# Fitting a minibinder to an Enterobacteriaceae prophage protein

A loop tyrosine marked one end of the site on this Enterobacteriaceae prophage protein, offering both an aromatic ring and a hydrogen-bonding group. Beyond it lay hydrophobic helix faces bordered by acidic residues, which a 66-residue minibinder met with two helices.

Target: MTLKIFLLLIVKMGGVMRDDRFNSLKQEFPGVPDDAADALSSMPELIRAAFFLLSTREYKSTGLDVLNIAADYAEYVAEARYRRKFPEDVSHA

Starting binder: MSEEEKKEALKEIKEYEKELERKYEGRDILKEMAGNSRLGRFVIKRLEKYIEAFKEDLEEFKEEVA

In silico complex, binder last:
Amino acid sequence: MTLKIFLLLIVKMGGVMRDDRFNSLKQEFPGVPDDAADALSSMPELIRAAFFLLSTREYKSTGLDVLNIAADYAEYVAEARYRRKFPEDVSHA
Amino acid sequence: MSEEEKKEALKEIKEYEKELERKYEGRDILKEMAGNSRLGRFVIKRLEKYIEAFKEDLEEFKEEVA
Repeated sequence: MTLKIFLLLIVKMGGVMRDDRFNSLKQEFPGVPDDAADALSSMPELIRAAFFLLSTREYKSTGLDVLNIAADYAEYVAEARYRRKFPEDVSHA
Repeated sequence: MSEEEKKEALKEIKEYEKELERKYEGRDILKEMAGNSRLGRFVIKRLEKYIEAFKEDLEEFKEEVA
């Protein structure tokens, strides 16, 4: 088995995100729910707001910032949910 | 710094100050569109940190030009 195949298998395993990145994201969202249902209920209006700002010349940089923050939040929530559902995979990291 | 370089820097400062105003306007639009949810309020707080960082960099540049 080549090193490339081995690395691909590690990436395909759930819980690939390193603890340091996960903790960094968690620190960026103190006190914010990490529940997927709450995230999905709130994401549509954030995405619509980002799109409006991006479509308006004067607010394009603000729209990019909002979209990047929303993406980081989505990544955090997805990883937090994965870690709750498959705690044994975190212990294998 | 030459007088010509200082004139150009002052023009850039004016442009950056206008961009700062646009950033606050964008923040206010986000408040209107998404400020009622817990996540929306948090995104607004994070965006305010980005705006503050921009403002601090601008104030530092203004001191260098002065």

All structures and binding effects here were computed, not measured. Each mutant was built on and compared with the working design, meaning the best so far, and only improvements were carried forward.

## 1. G26F and F42L

Binder Gly26, in helix 1, grazed target Leu53, Tyr59 and Thr62, while Phe42, in helix 2, rested against target Glu28, Phe29, Pro30 and Val32. Binding-wise, the mutant was predicted to be severely impaired. No reliable complex emerged. Crowding at position 26 was plausible, but the substitutions could not be judged separately.

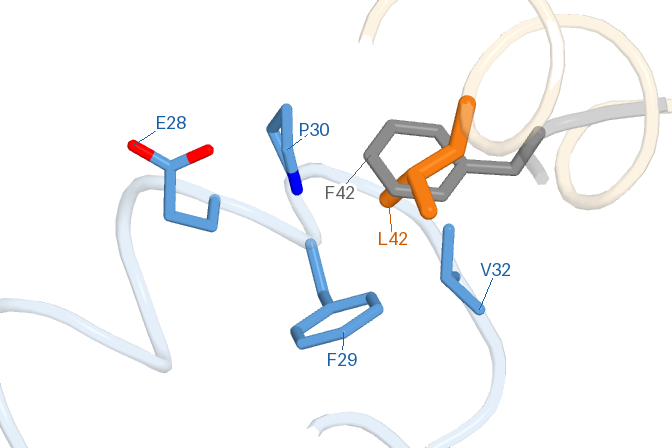
F42L beside target Glu28, Phe29, Pro30 and Val32, with the old side chain gray, the new one orange and target residues blue. Dashes in these pictures mark polar contacts in a single prediction; the text follows the consensus of the predictions, so the two can differ.

## 2. V43L

Binder Val43, in helix 2, sat against target Leu46 and Ile69. The mutant's modelled grip was far looser. Leucine kept both partners and also reached target Phe29, so contacts alone did not explain the loss. Its branching, farther from the backbone, may have fitted poorly in a confined space.

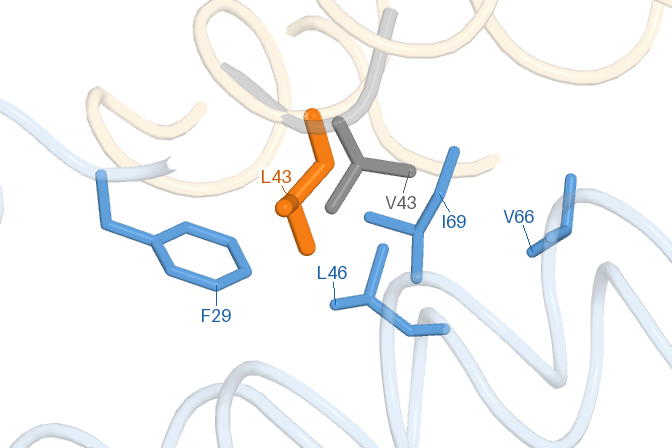
V43L among target Phe29, Leu46, Val66 and Ile69.

## 3. M33E

Binder Met33, in helix 1, lay on target Ala49 and Phe52. The predicted call was greatly reduced binding. Glutamate only brushed target Glu45 and Ala49, and binder Phe42 lost target Glu28 and Phe29. The substitution probably sacrificed hydrophobic packing while bringing like charges together.

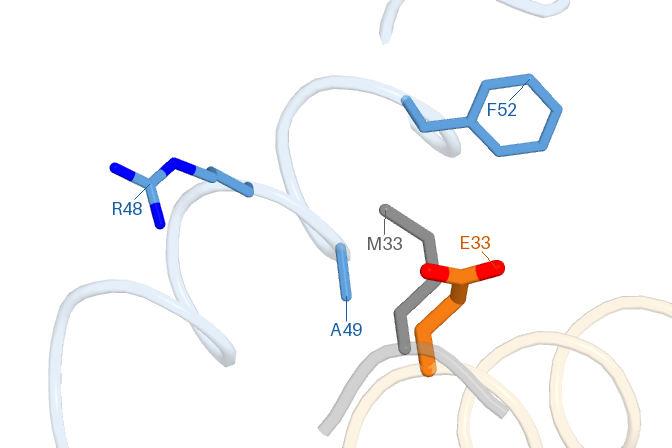
M33E near target Arg48, Ala49 and Phe52.

## 4. M33W

Tryptophan next replaced the same methionine over target Ala49 and Phe52. Predicted binding was impaired, though less than with glutamate. The ring retained both contacts and added target Arg48, but a rigid indole perhaps followed this surface less well than flexible methionine.

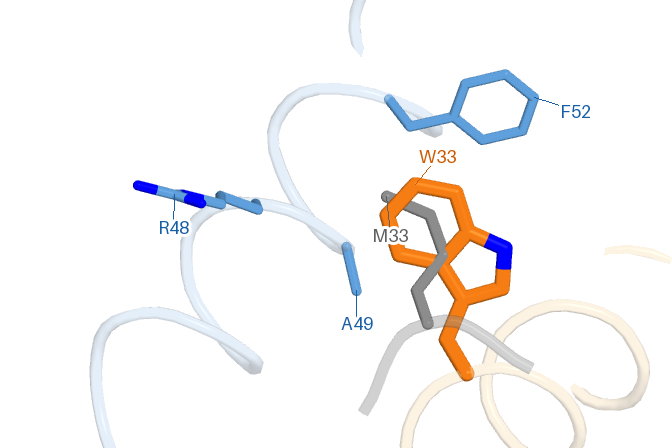
M33W near target Arg48, Ala49 and Phe52.

## 5. Y50R

Binder Tyr50, in helix 2, leaned on target Asp65 and Ile69. The computed grip was about as tight as before. Arginine formed a salt bridge with Asp65 but left Ile69, and binder Phe42 lost target Glu28. The new charge pair may simply have offset the lost packing.

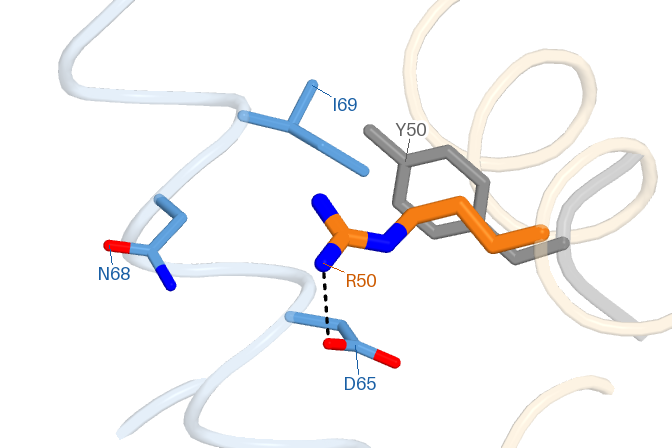
Y50R beside target Asp65, Asn68 and Ile69.

## 6. R22N and A34K

In binder helix 1, Arg22 touched target Glu58 and Ala34 touched target Glu45. The prediction showed essentially no effect on binding. Asparagine kept the Glu58 contact and lysine made a salt bridge to Glu45, while binder Leu30 lost target Val66. Exposed salt bridges often gain little because water already stabilizes both charges, which may have applied here.

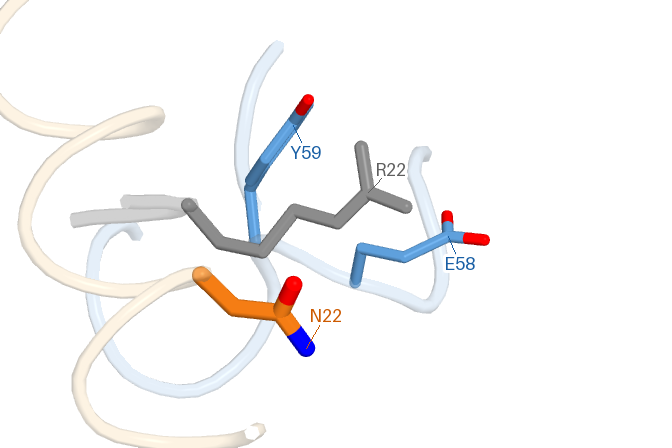
R22N beside target Glu58 and Tyr59.

## 7. R22K and R46H

Binder Arg22 met target Glu58, while Arg46, in helix 2, contacted target Glu28 and Ile69 and hydrogen-bonded to the Glu28 backbone. Binding was predicted to suffer. Both replacements preserved those contacts, although binder Phe42 lost target Pro30. Since lysine kept its position's charge, the likelier cause was mostly neutral histidine beside acidic Glu28, though this was not isolated.

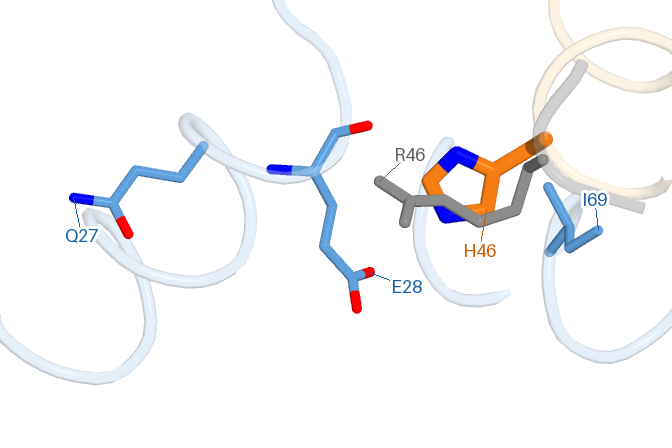
R46H near target Gln27, Glu28 and Ile69.

## 8. G26Y

Binder Gly26, in glancing contact with target Leu53, Tyr59 and Thr62, was now substituted alone. The expected grip was much looser, and the binder could not be placed with confidence. Glycine's lack of a side chain probably let helix 1 approach too closely to accommodate a ring.

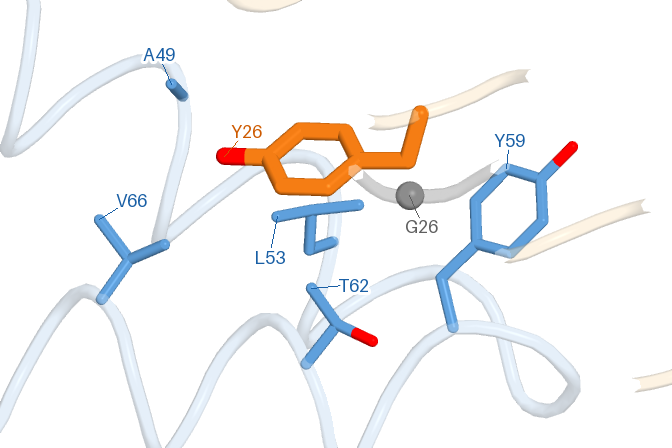
G26Y among target Ala49, Leu53, Tyr59, Thr62 and Val66.

## 9. A34R and S37Y

Binder Ala34 touched target Glu45, and Ser37, in the binder's connecting loop, skimmed target Ser42 and Glu45. The predicted call was a large loss of binding, with no dependable pose. Position 34 had accepted lysine in mutant 6, so suspicion fell more on the bulky tyrosine, without proof.

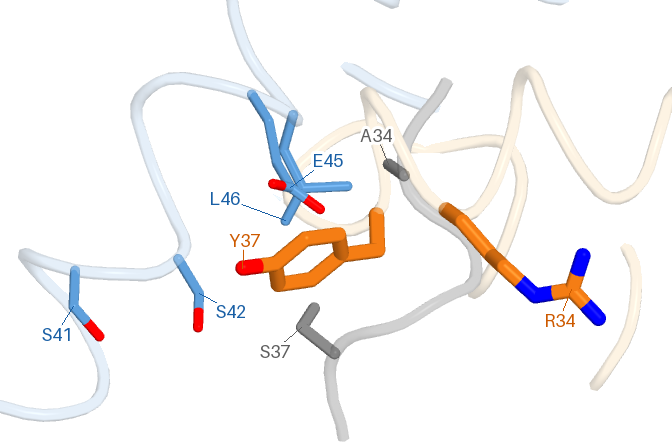
A34R and S37Y laid onto the working design's pose, near target Ser41, Ser42, Glu45 and Leu46.

## 10. G26H

Histidine offered a smaller, more polar ring where binder Gly26 had brushed target Leu53, Tyr59 and Thr62. Binding-wise, the prediction was heavily impaired, and the complex remained uncertain. All the rings tried here had fared alike, suggesting a problem of space more than polarity.

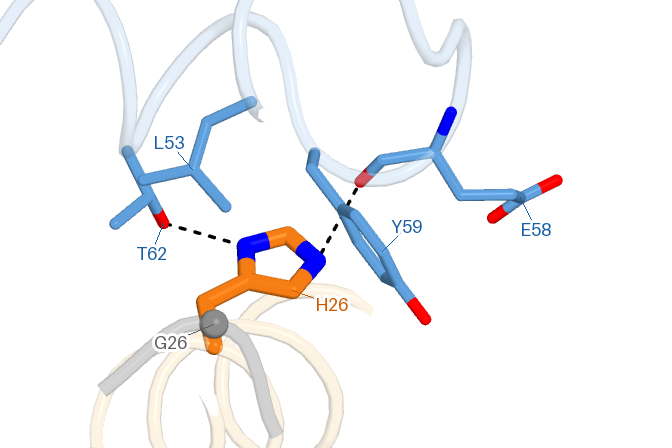
G26H near target Leu53, Glu58, Tyr59 and Thr62.

## 11. V43E and R46E

Binder Val43 had contacted target Leu46 and Ile69, and binder Arg46 had engaged target Glu28 and Ile69. The modelled grip loosened. Glu43 kept valine's partners and added target Val66, but Glu46 retained only Ile69, losing the backbone hydrogen bond. Binder Phe42 also lost target Glu28 and Pro30. Either charge burial or repulsion from Glu28 could have been responsible.

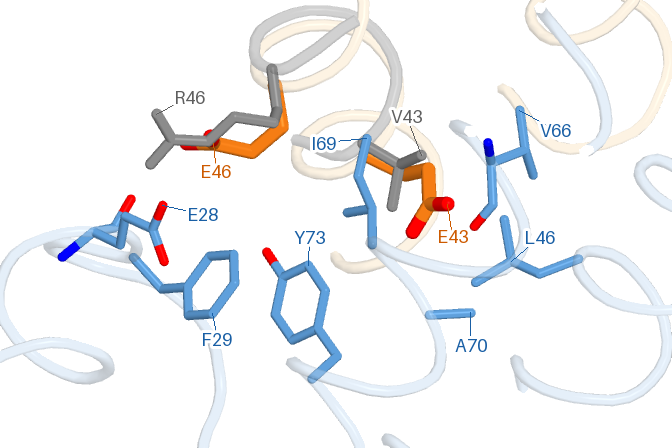
V43E and R46E with target residues including Glu28, Leu46, Val66 and Ile69.

## 12. R38F and V43I

Binder Arg38, early in helix 2, hydrogen-bonded to the target Gly31 backbone and rested on target Pro33, while Val43 met target Leu46 and Ile69. The prediction left binding about where it was. Phenylalanine traded the hydrogen bond for packing along target Gly31, Val32 and Pro33, and isoleucine kept valine's contacts. Unlike leucine, isoleucine branches where valine does, which may have preserved the fit.

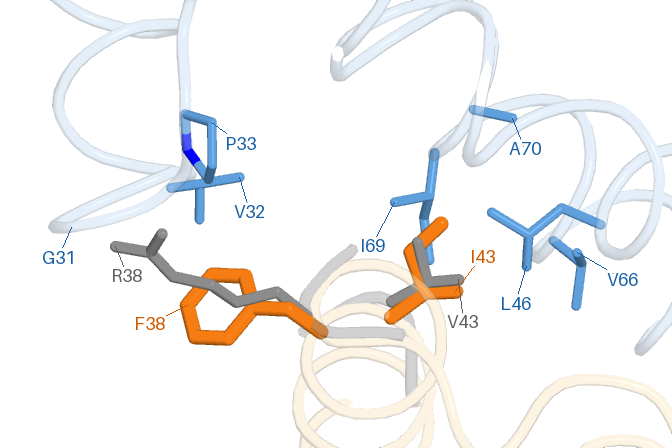
R38F and V43I with target residues including Gly31, Val32, Pro33, Leu46 and Ile69.

## 13. M33Y and L39K

Binder Met33 covered target Ala49 and Phe52, and Leu39, in helix 2, nestled among target Ser42, Leu46 and Tyr73. Computed binding was badly impaired, with no trustworthy complex to inspect. Another rigid ring at position 33, a charge in the largely hydrophobic surroundings of position 39, or both could have accounted for it.

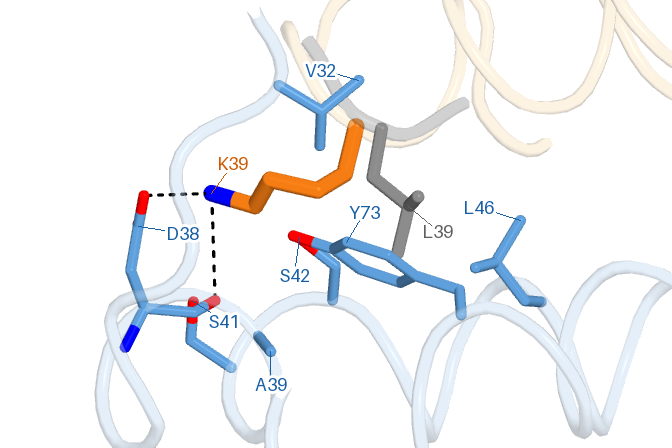
L39K with target residues including Val32, Ser42, Leu46 and Tyr73.

## 14. V43A

Alanine shortened binder Val43 where it met target Leu46 and Ile69. The predicted grip was tighter, and this mutant became the working design. Alanine touched only Leu46, and binder Phe42 lost target Glu28 and Phe29, so the contacts offered no direct explanation. A smaller side chain may have eased a snug spot where larger ones depended on shape.

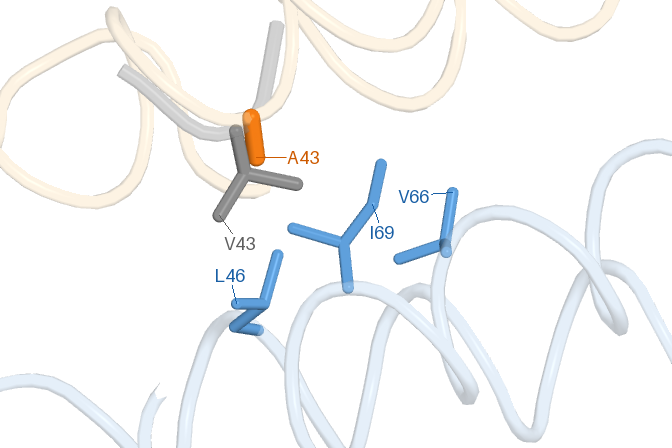
V43A beside target Leu46, Val66 and Ile69.

## 15. F42H and L47V

With Ala43 in place, binder Phe42 touched target Pro30 and Val32, while Leu47, farther along helix 2, met target Thr62 and Asp65. The predicted call was enhanced binding, and both substitutions joined the working design.

His42 hydrogen-bonded to the target Glu28 backbone and lay against target Phe29 and Val32, whereas Val47 only grazed target Thr62, Val66 and Ile69. Binder Ala34 gained target Leu46, and target Ile69 now met binder Ala43 but no longer Tyr50. The hydrogen bond or closer seating of a slimmer helix may have helped, but neither substitution was tested alone.

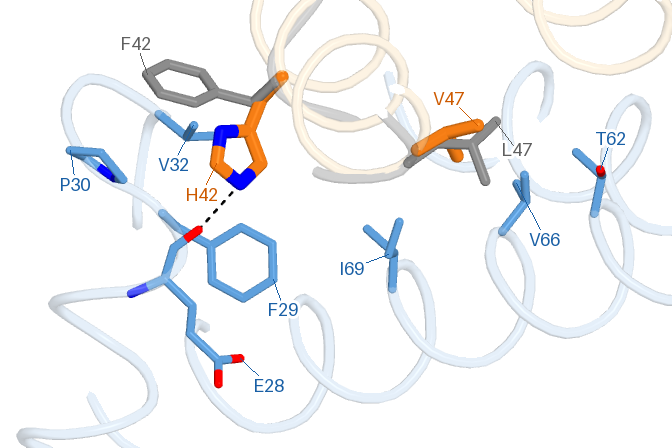
F42H and L47V with target Glu28, Phe29, Pro30, Val32, Thr62, Val66 and Ile69.

## 16. R22N and R38P

Binder Arg22 still touched target Glu58, and Arg38 still engaged target Gly31 and Pro33. Binding-wise, the prediction was essentially unchanged, so neither substitution was kept. Asparagine maintained its contact, while proline lost the hydrogen bond and merely skirted the target loop. That bond seemed dispensable, and proline was perhaps tolerated because it sat at the start of a helix.

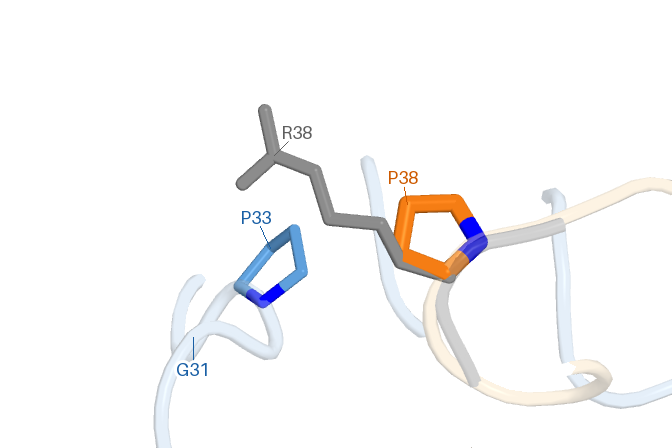
R38P beside target Gly31 and Pro33.

## 17. L30Y and A34L

In binder helix 1, Leu30 contacted target Val66, and Ala34 sat against target Glu45 and Leu46. The modelled grip was far looser, and no convincing pose was found. Both substitutions added bulk to the contact face, so either might have held the helix away from the target.

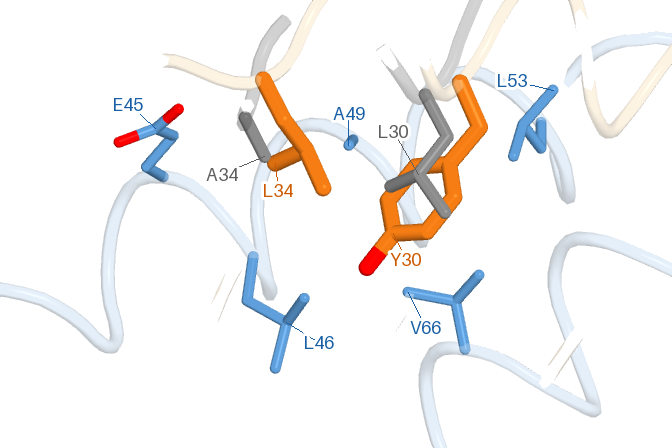
L30Y and A34L near target Glu45, Leu46, Ala49, Leu53 and Val66.

## The resulting design and what the target wanted

The best design was mutant 15, carrying V43A, F42H and L47V. It had a confidently modelled interface and was predicted to bind better than the start.

Final binder: MSEEEKKEALKEIKEYEKELERKYEGRDILKEMAGNSRLGRHAIKRVEKYIEAFKEDLEEFKEEVA

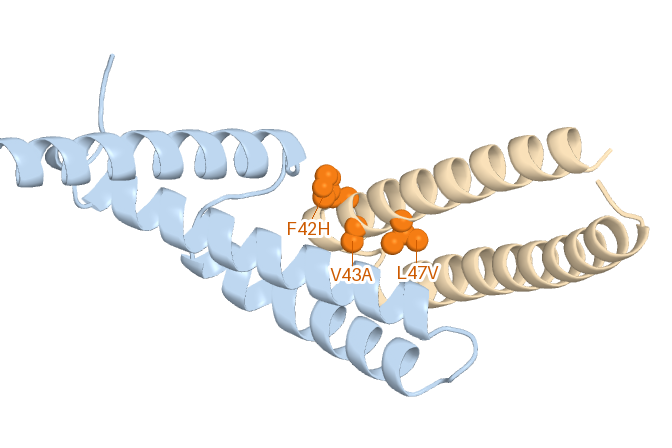
The final complex, with the target pale blue, the binder pale orange and the substituted His42, Ala43 and Val47 side chains as orange spheres.

The predictions favored a close hydrophobic fit. On binder helix 1, that meant glycine at 26, Ile29 against target Phe52, Leu53 and Tyr59, Leu30 on target Val66, and flexible Met33 over target Ala49 and Phe52. On helix 2, it meant Leu39 against target Leu46 and Tyr73, a small alanine at 43, and hydrogen-bonding His42 together with the shorter Val47.

Polar contacts lined the edges, where the predictions favored keeping positive binder Arg46, which ended up salt-bridged to target Glu28. Binder Glu25 hydrogen-bonded to the target's loop tyrosine, Tyr59, and binder Glu19 and Lys23 to target Ser61, although these, like Ile29, were never varied. Binder positions 22, 38 and 50 tolerated some changes without benefit.

The predictions argued against rings at binder position 26, glutamate or tryptophan at 33, and leucine at 43. Paired substitutions also cast doubt on bulky additions at 30, 34 and 37, and on charge at 39 or 43. Fit appeared to matter more than extra contacts or new salt bridges.